Substitutions in a nanobody against a Marivivens monooxygenase

The target was an antibiotic biosynthesis monooxygenase from Marivivens, possibly a single domain of it: MYKFIISIDCLPGTRGKILERAPEAQAATRAEEGCIQYDFFACTDKPDRLVFVETGVDQAAHDFHMEQQHTKDFIAYHEQFNEKLVFETINVASGE

The starting nanobody, numbered sequentially along the chain like the target, was: QVQLQESGGGLVQAGGSLRLSCAASGSDGGFLLMGWYRQAPGKQREFVAISIGGVDIYAGSVKGRFTISRDNAKNTVYLQMNSLEPEDTAVYYCNVLLGSERYWGQGTQVTVSA

All structures and all gains or losses in binding described here were computed, and none was checked by experiment.

The first candidate carried S100P in the binder's CDR3, and the modelled interface deteriorated. Neither it nor the starting design settled into a reliable position on the target, so there were no contacts to compare. Proline restricts the backbone and removes its amide hydrogen, either of which may have been a drawback here. The starting design remained the template, the sequence on which further substitutions were made.

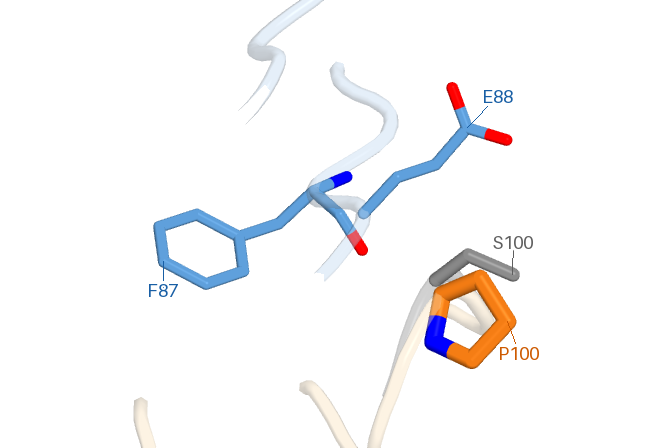
S100P near target Phe87 and Glu88, with the old binder overlaid on the new pose; in the close-ups the old side chain is gray, the new one orange and the target blue. These views use one predicted model apiece and draw its polar contacts as dashes; the discussion ignores those that don't recur across predictions.

Next came I50P and D56H, both in CDR2, and again the modelled interface deteriorated. The binding mode was undefined before and after, and the loss could not be assigned to either substitution.

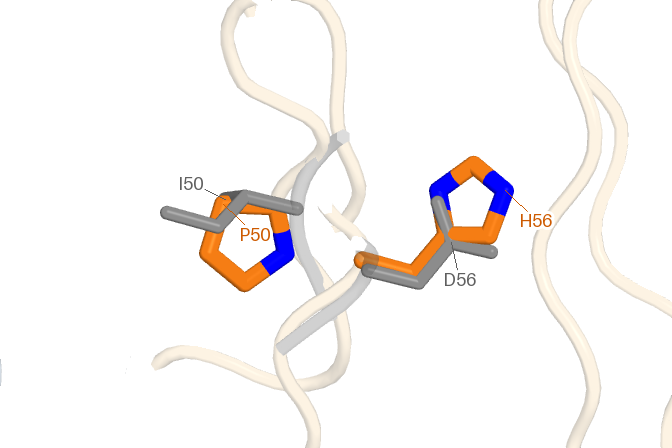
I50P and D56H, with the old binder overlaid on the new pose and no target residue near enough to draw.

G99Y left the modelled interface essentially unchanged. Putting a large aromatic ring on this CDR3 glycine did nothing to resolve the binder's placement, and it was not kept.

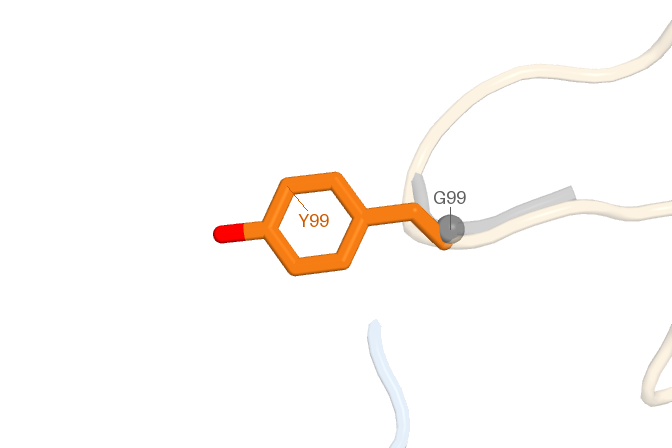
G99Y, with no target residue within drawing range.

With L97T, also in CDR3, the modelled interface deteriorated. Threonine is shorter and more polar than leucine, so useful hydrophobic surface may have been lost, though no dependable complex was available to show it.

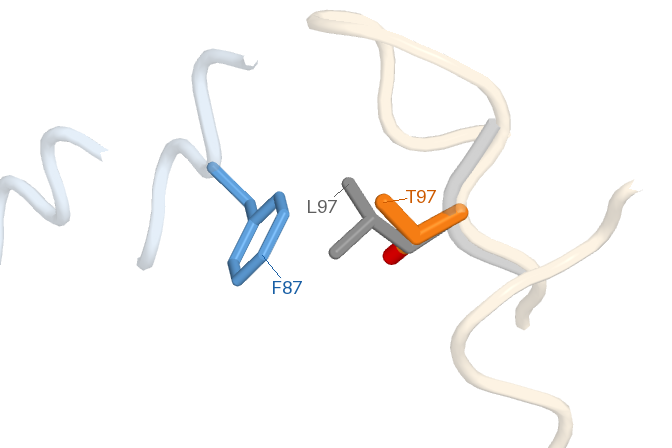
L97T beside target Phe87, with the old binder overlaid on the new pose.

Combining D56Y in CDR2 with S100L in CDR3 also made the modelled interface deteriorate. Both replaced a small polar side chain with a bulkier, more hydrophobic one. The docking stayed uncertain, and their effects could not be separated.

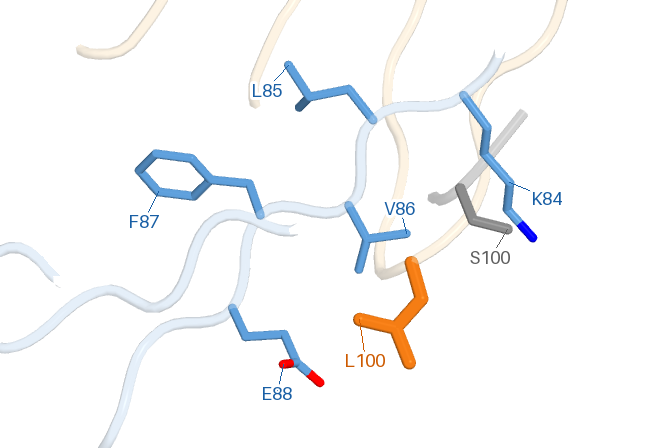
S100L alongside target Lys84 through Glu88.

D56W was tried alone, and the modelled interface deteriorated. Histidine, tyrosine and tryptophan at binder position 56 had now all appeared in poorer candidates, although only tryptophan was tested in isolation. No contacts were available to explain it.

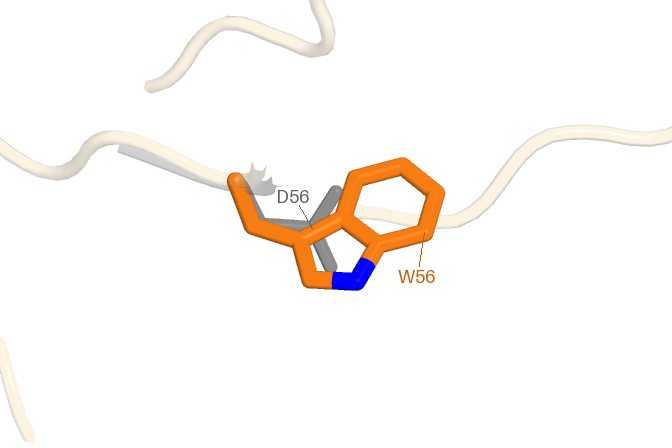
D56W, with the old binder overlaid on the new pose and no target residue close enough to show.

S100G followed, and the modelled interface improved. The binder now took up a defined position, with its Gly100 lightly touching Lys84, Leu85 and Val86 on a strand of the target. Glycine has no side chain and adopts backbone angles that other residues find difficult, which probably let CDR3 lie close against that strand. This candidate became the template.

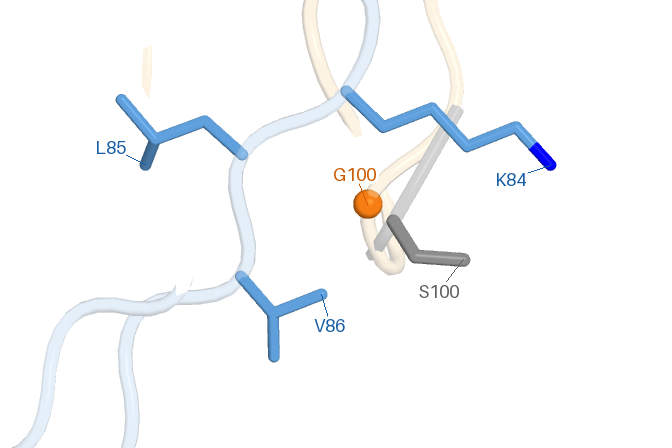
S100G next to target Lys84, Leu85 and Val86.

On introducing G100I, the modelled interface deteriorated sharply. Glycine's light contact with the target strand gave way to a complex with no reliable orientation. A branched side chain presumably prevented the close approach, consistent with the results for serine, proline and leucine at this position. Gly100 stayed.

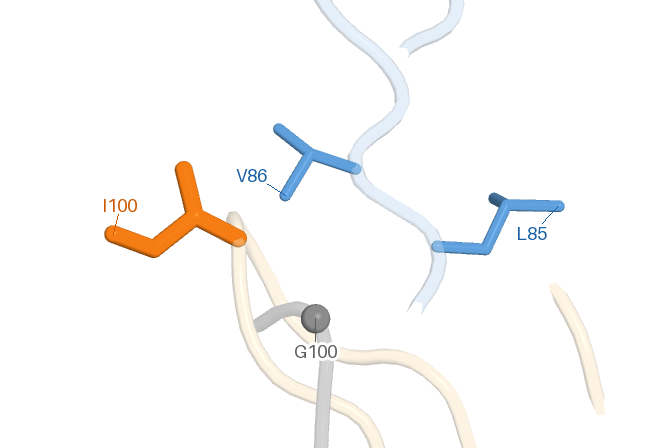
G100I beside target Leu85 and Val86.

The CDR2 pair G54P and I57V made little difference to the modelled interface. Binder position 54 had no lasting contact with the target as either glycine or proline. Val57 rested against the target's helical Lys72, Ile75 and Ala76 just as Ile57 had, suggesting that a slightly smaller branched hydrocarbon could serve the same purpose. The template was left as it was.

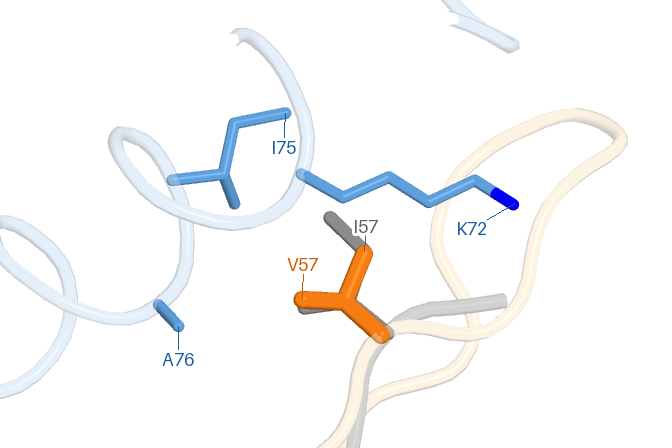
I57V with target Lys72, Ile75 and Ala76.

With D56P in CDR2, the modelled interface improved. The residue itself only grazed target Lys72, before and after, but elsewhere the binder's framework Tyr37 gained a hydrogen bond to the backbone of target Glu79. The benefit therefore looked indirect. Proline may have stiffened CDR2 and adjusted how the binder sat, something the aromatic replacements would not have done in the same way. Pro56 joined the template.

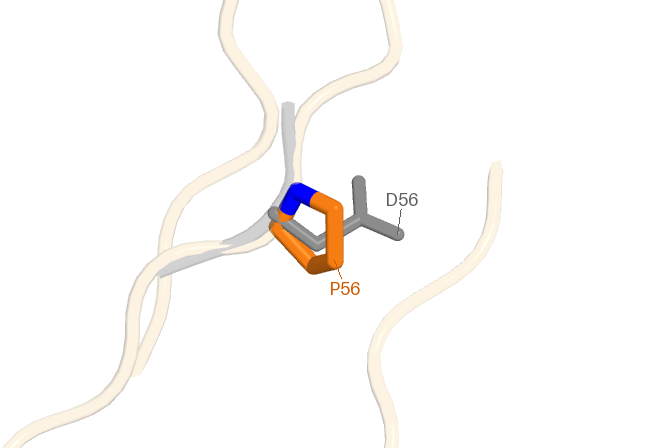
D56P, with no target residue near enough to appear.

When I57M in CDR2 was paired with R102N in CDR3, the modelled interface deteriorated severely. In the template, binder Ile57 lay against target Lys72, Ile75 and Ala76, while binder Arg102 formed a salt bridge with target Glu79 and a hydrogen bond to target Asn82. The candidate could no longer be placed with confidence. Asparagine lacks arginine's charge and reach, and methionine is longer and more flexible than isoleucine, so either could have been responsible.

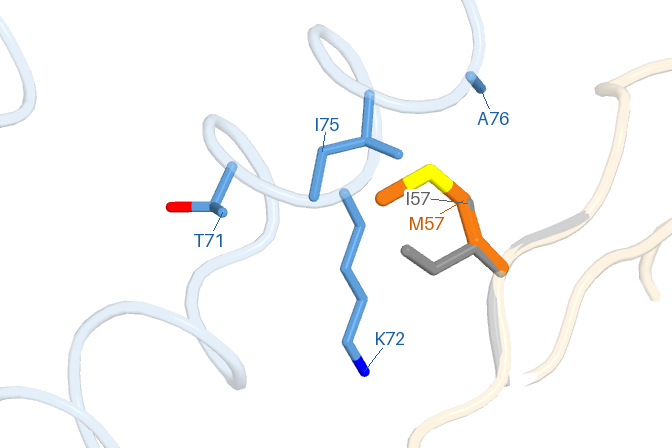
I57M overlaid on the template's pose, with target Thr71, Lys72, Ile75 and Ala76.

G29E in CDR1 together with E101D in CDR3 improved the modelled interface. Binder position 29 made no persistent target contact in either form. Glu101 had both leaned on target Lys84 and formed a salt bridge with it, and the shorter Asp101 kept the salt bridge without the packing. Aspartate may hold that charge pair with less side-chain freedom, but the contacts did not really account for the gain, and neither substitution could be credited alone. Both were carried forward.

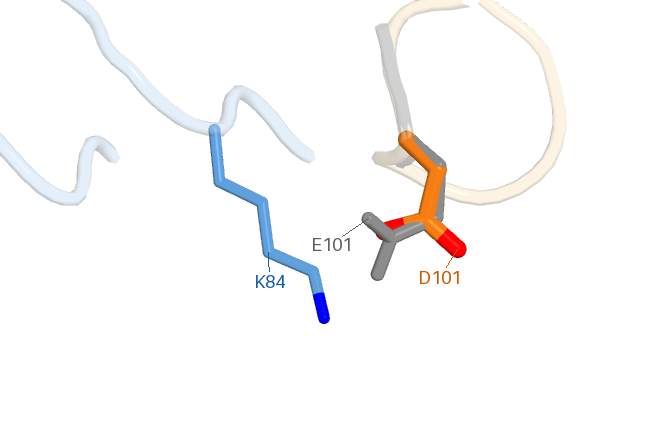
E101D and target Lys84.

The modelled interface deteriorated with I50M. This CDR2 residue packed against target Glu79 as either isoleucine or methionine, so the contacts offered no clear reason. The more rigid, branched isoleucine may simply have fitted the space better, and it was retained.

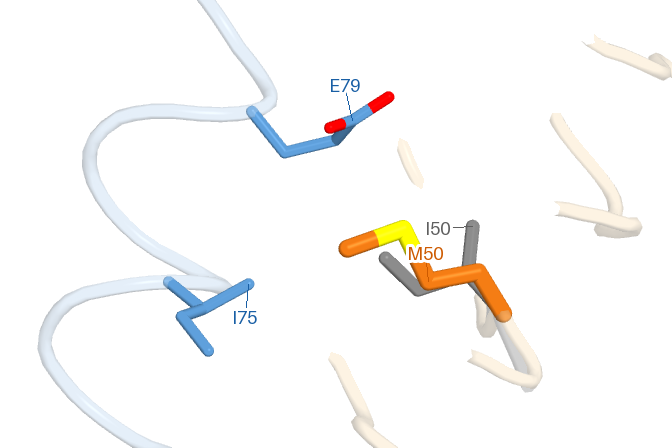
I50M near target Ile75 and Glu79.

I57T caused a large deterioration in the modelled interface. Isoleucine's packing against target Lys72, Ile75 and Ala76 was replaced by an undefined binding mode. The comparison with valine was instructive, since threonine has nearly the same shape but carries a hydroxyl in place of a methyl group. That pointed to polarity as the problem on a patch formed by isoleucine, alanine and presumably the hydrocarbon stem of the lysine.

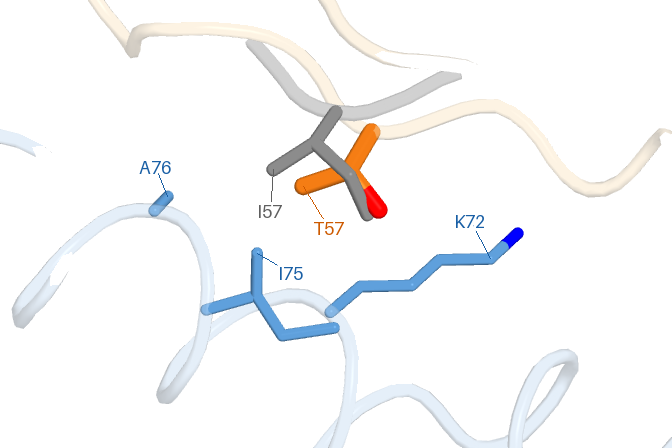
I57T facing target Lys72, Ile75 and Ala76.

For Y58W in CDR2 combined with G100A in CDR3, the modelled interface deteriorated markedly. Binder Tyr58 had only brushed target Ala76, whereas Gly100 by this stage made a backbone-to-backbone hydrogen bond with target Leu85. No reliable complex remained after the substitutions. Even a methyl group might disturb such close main-chain pairing, in keeping with the other residues tried at position 100, but the larger tryptophan could also have contributed.

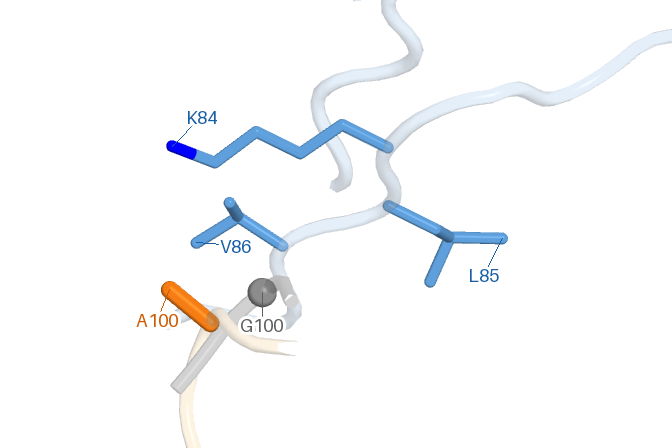
G100A overlaid on the template's pose, with target Lys84, Leu85 and Val86.

The next candidate carried I50F and L97G, and its modelled interface deteriorated greatly. Binder Ile50 had been packed against target Glu79, and binder Leu97 against target Leu85, but the candidate had no settled orientation. Phenylalanine may have crowded the helix, while glycine removed the side chain that met the strand. Both readings agreed with the earlier losses from I50M and L97T, though this pair could not distinguish them.

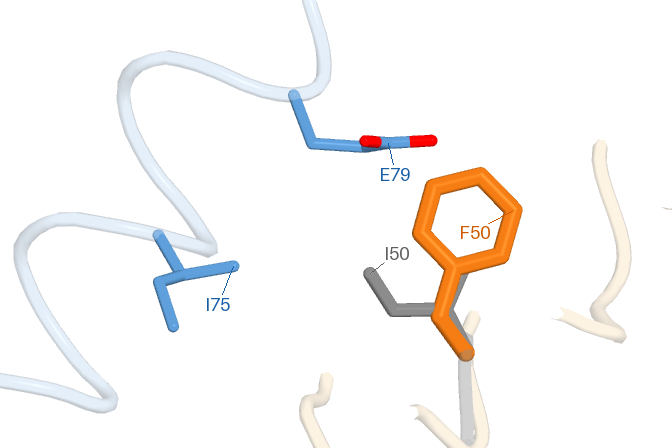
I50F overlaid on the template's pose, with target Ile75 and Glu79.

R102S on its own made the modelled interface deteriorate steeply. Binder Arg102 had supplied the salt bridge to target Glu79 and the hydrogen bond to Asn82 in the target's adjoining loop, and with serine the binder's placement became uncertain. A short neutral side chain could hardly span those partners or balance the glutamate's charge. This also suggested that losing arginine could have been enough to explain the result with I57M and R102N.

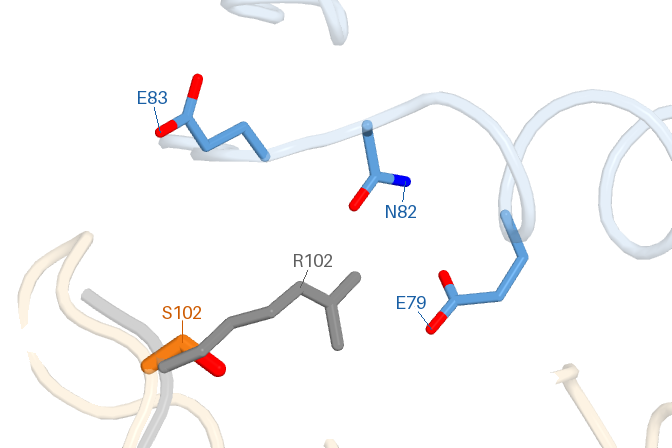
R102S overlaid on the template's pose, with target Glu79, Asn82 and Glu83.

With L33T in CDR1 and I52L in CDR2, the modelled interface improved. Binder Leu33 had made only glancing contact with target Glu79, and Thr33 made no consistent contact. Binder Ile52 had packed against target Ile75, and Leu52 kept that partner while also reaching target Met66. Leucine branches farther from the backbone, which plausibly extended the hydrophobic contact, although the substitutions were not tested separately. Both were kept.

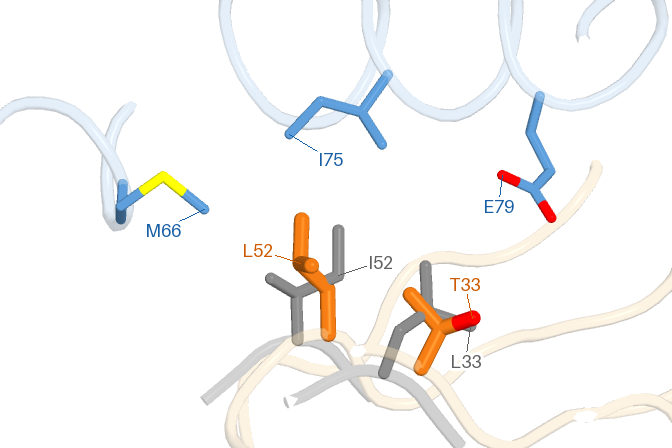
I52L and L33T with target Met66, Ile75 and Glu79.

That candidate was the best overall, carrying G29E, L33T, I52L, D56P, S100G and E101D. Its modelled interface was greatly improved over the start, though predicted with only moderate confidence.

Its sequence was: QVQLQESGGGLVQAGGSLRLSCAASGSDEGFLTMGWYRQAPGKQREFVAISLGGVPIYAGSVKGRFTISRDNAKNTVYLQMNSLEPEDTAVYYCNVLLGGDRYWGQGTQVTVSA

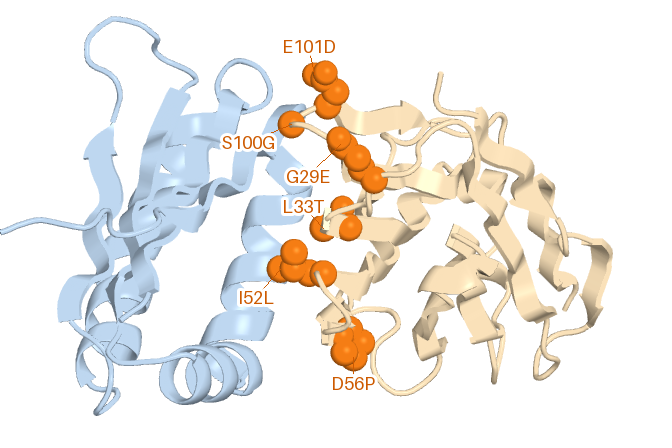
The final complex, with the target pale blue, the binder pale orange and the side chains that differ from the start as orange spheres.

Taken together, the predictions favored a binder that covered the target's helical surface and the neighbouring strand. On the helical side, they favored aliphatic residues: binder Leu52 against target Met66 and Ile75, Val55 against Met66, and isoleucine or valine at 57 against Lys72, Ile75 and Ala76. Proline at 56 seemed to help indirectly. Target Glu79 was a focus of the interface, with binder Ile50 and framework Phe47 packed against it, Tyr37 hydrogen-bonded to it, and the long, positive Arg102 pairing with it while also bonding to target Asn82.

Along the strand, the predictions favored glycine at binder position 100 for backbone pairing with target Leu85, an acidic residue at 101 for target Lys84, and leucine at 97 against Leu85. Binder Leu32 covered target Phe87, though like Tyr37, Phe47 and Val55 it was never varied. They argued against any side chain at 100, a polar residue at 57, a short neutral one at 102, a smaller one at 97, an aromatic one at 56, and replacing the isoleucine at 50.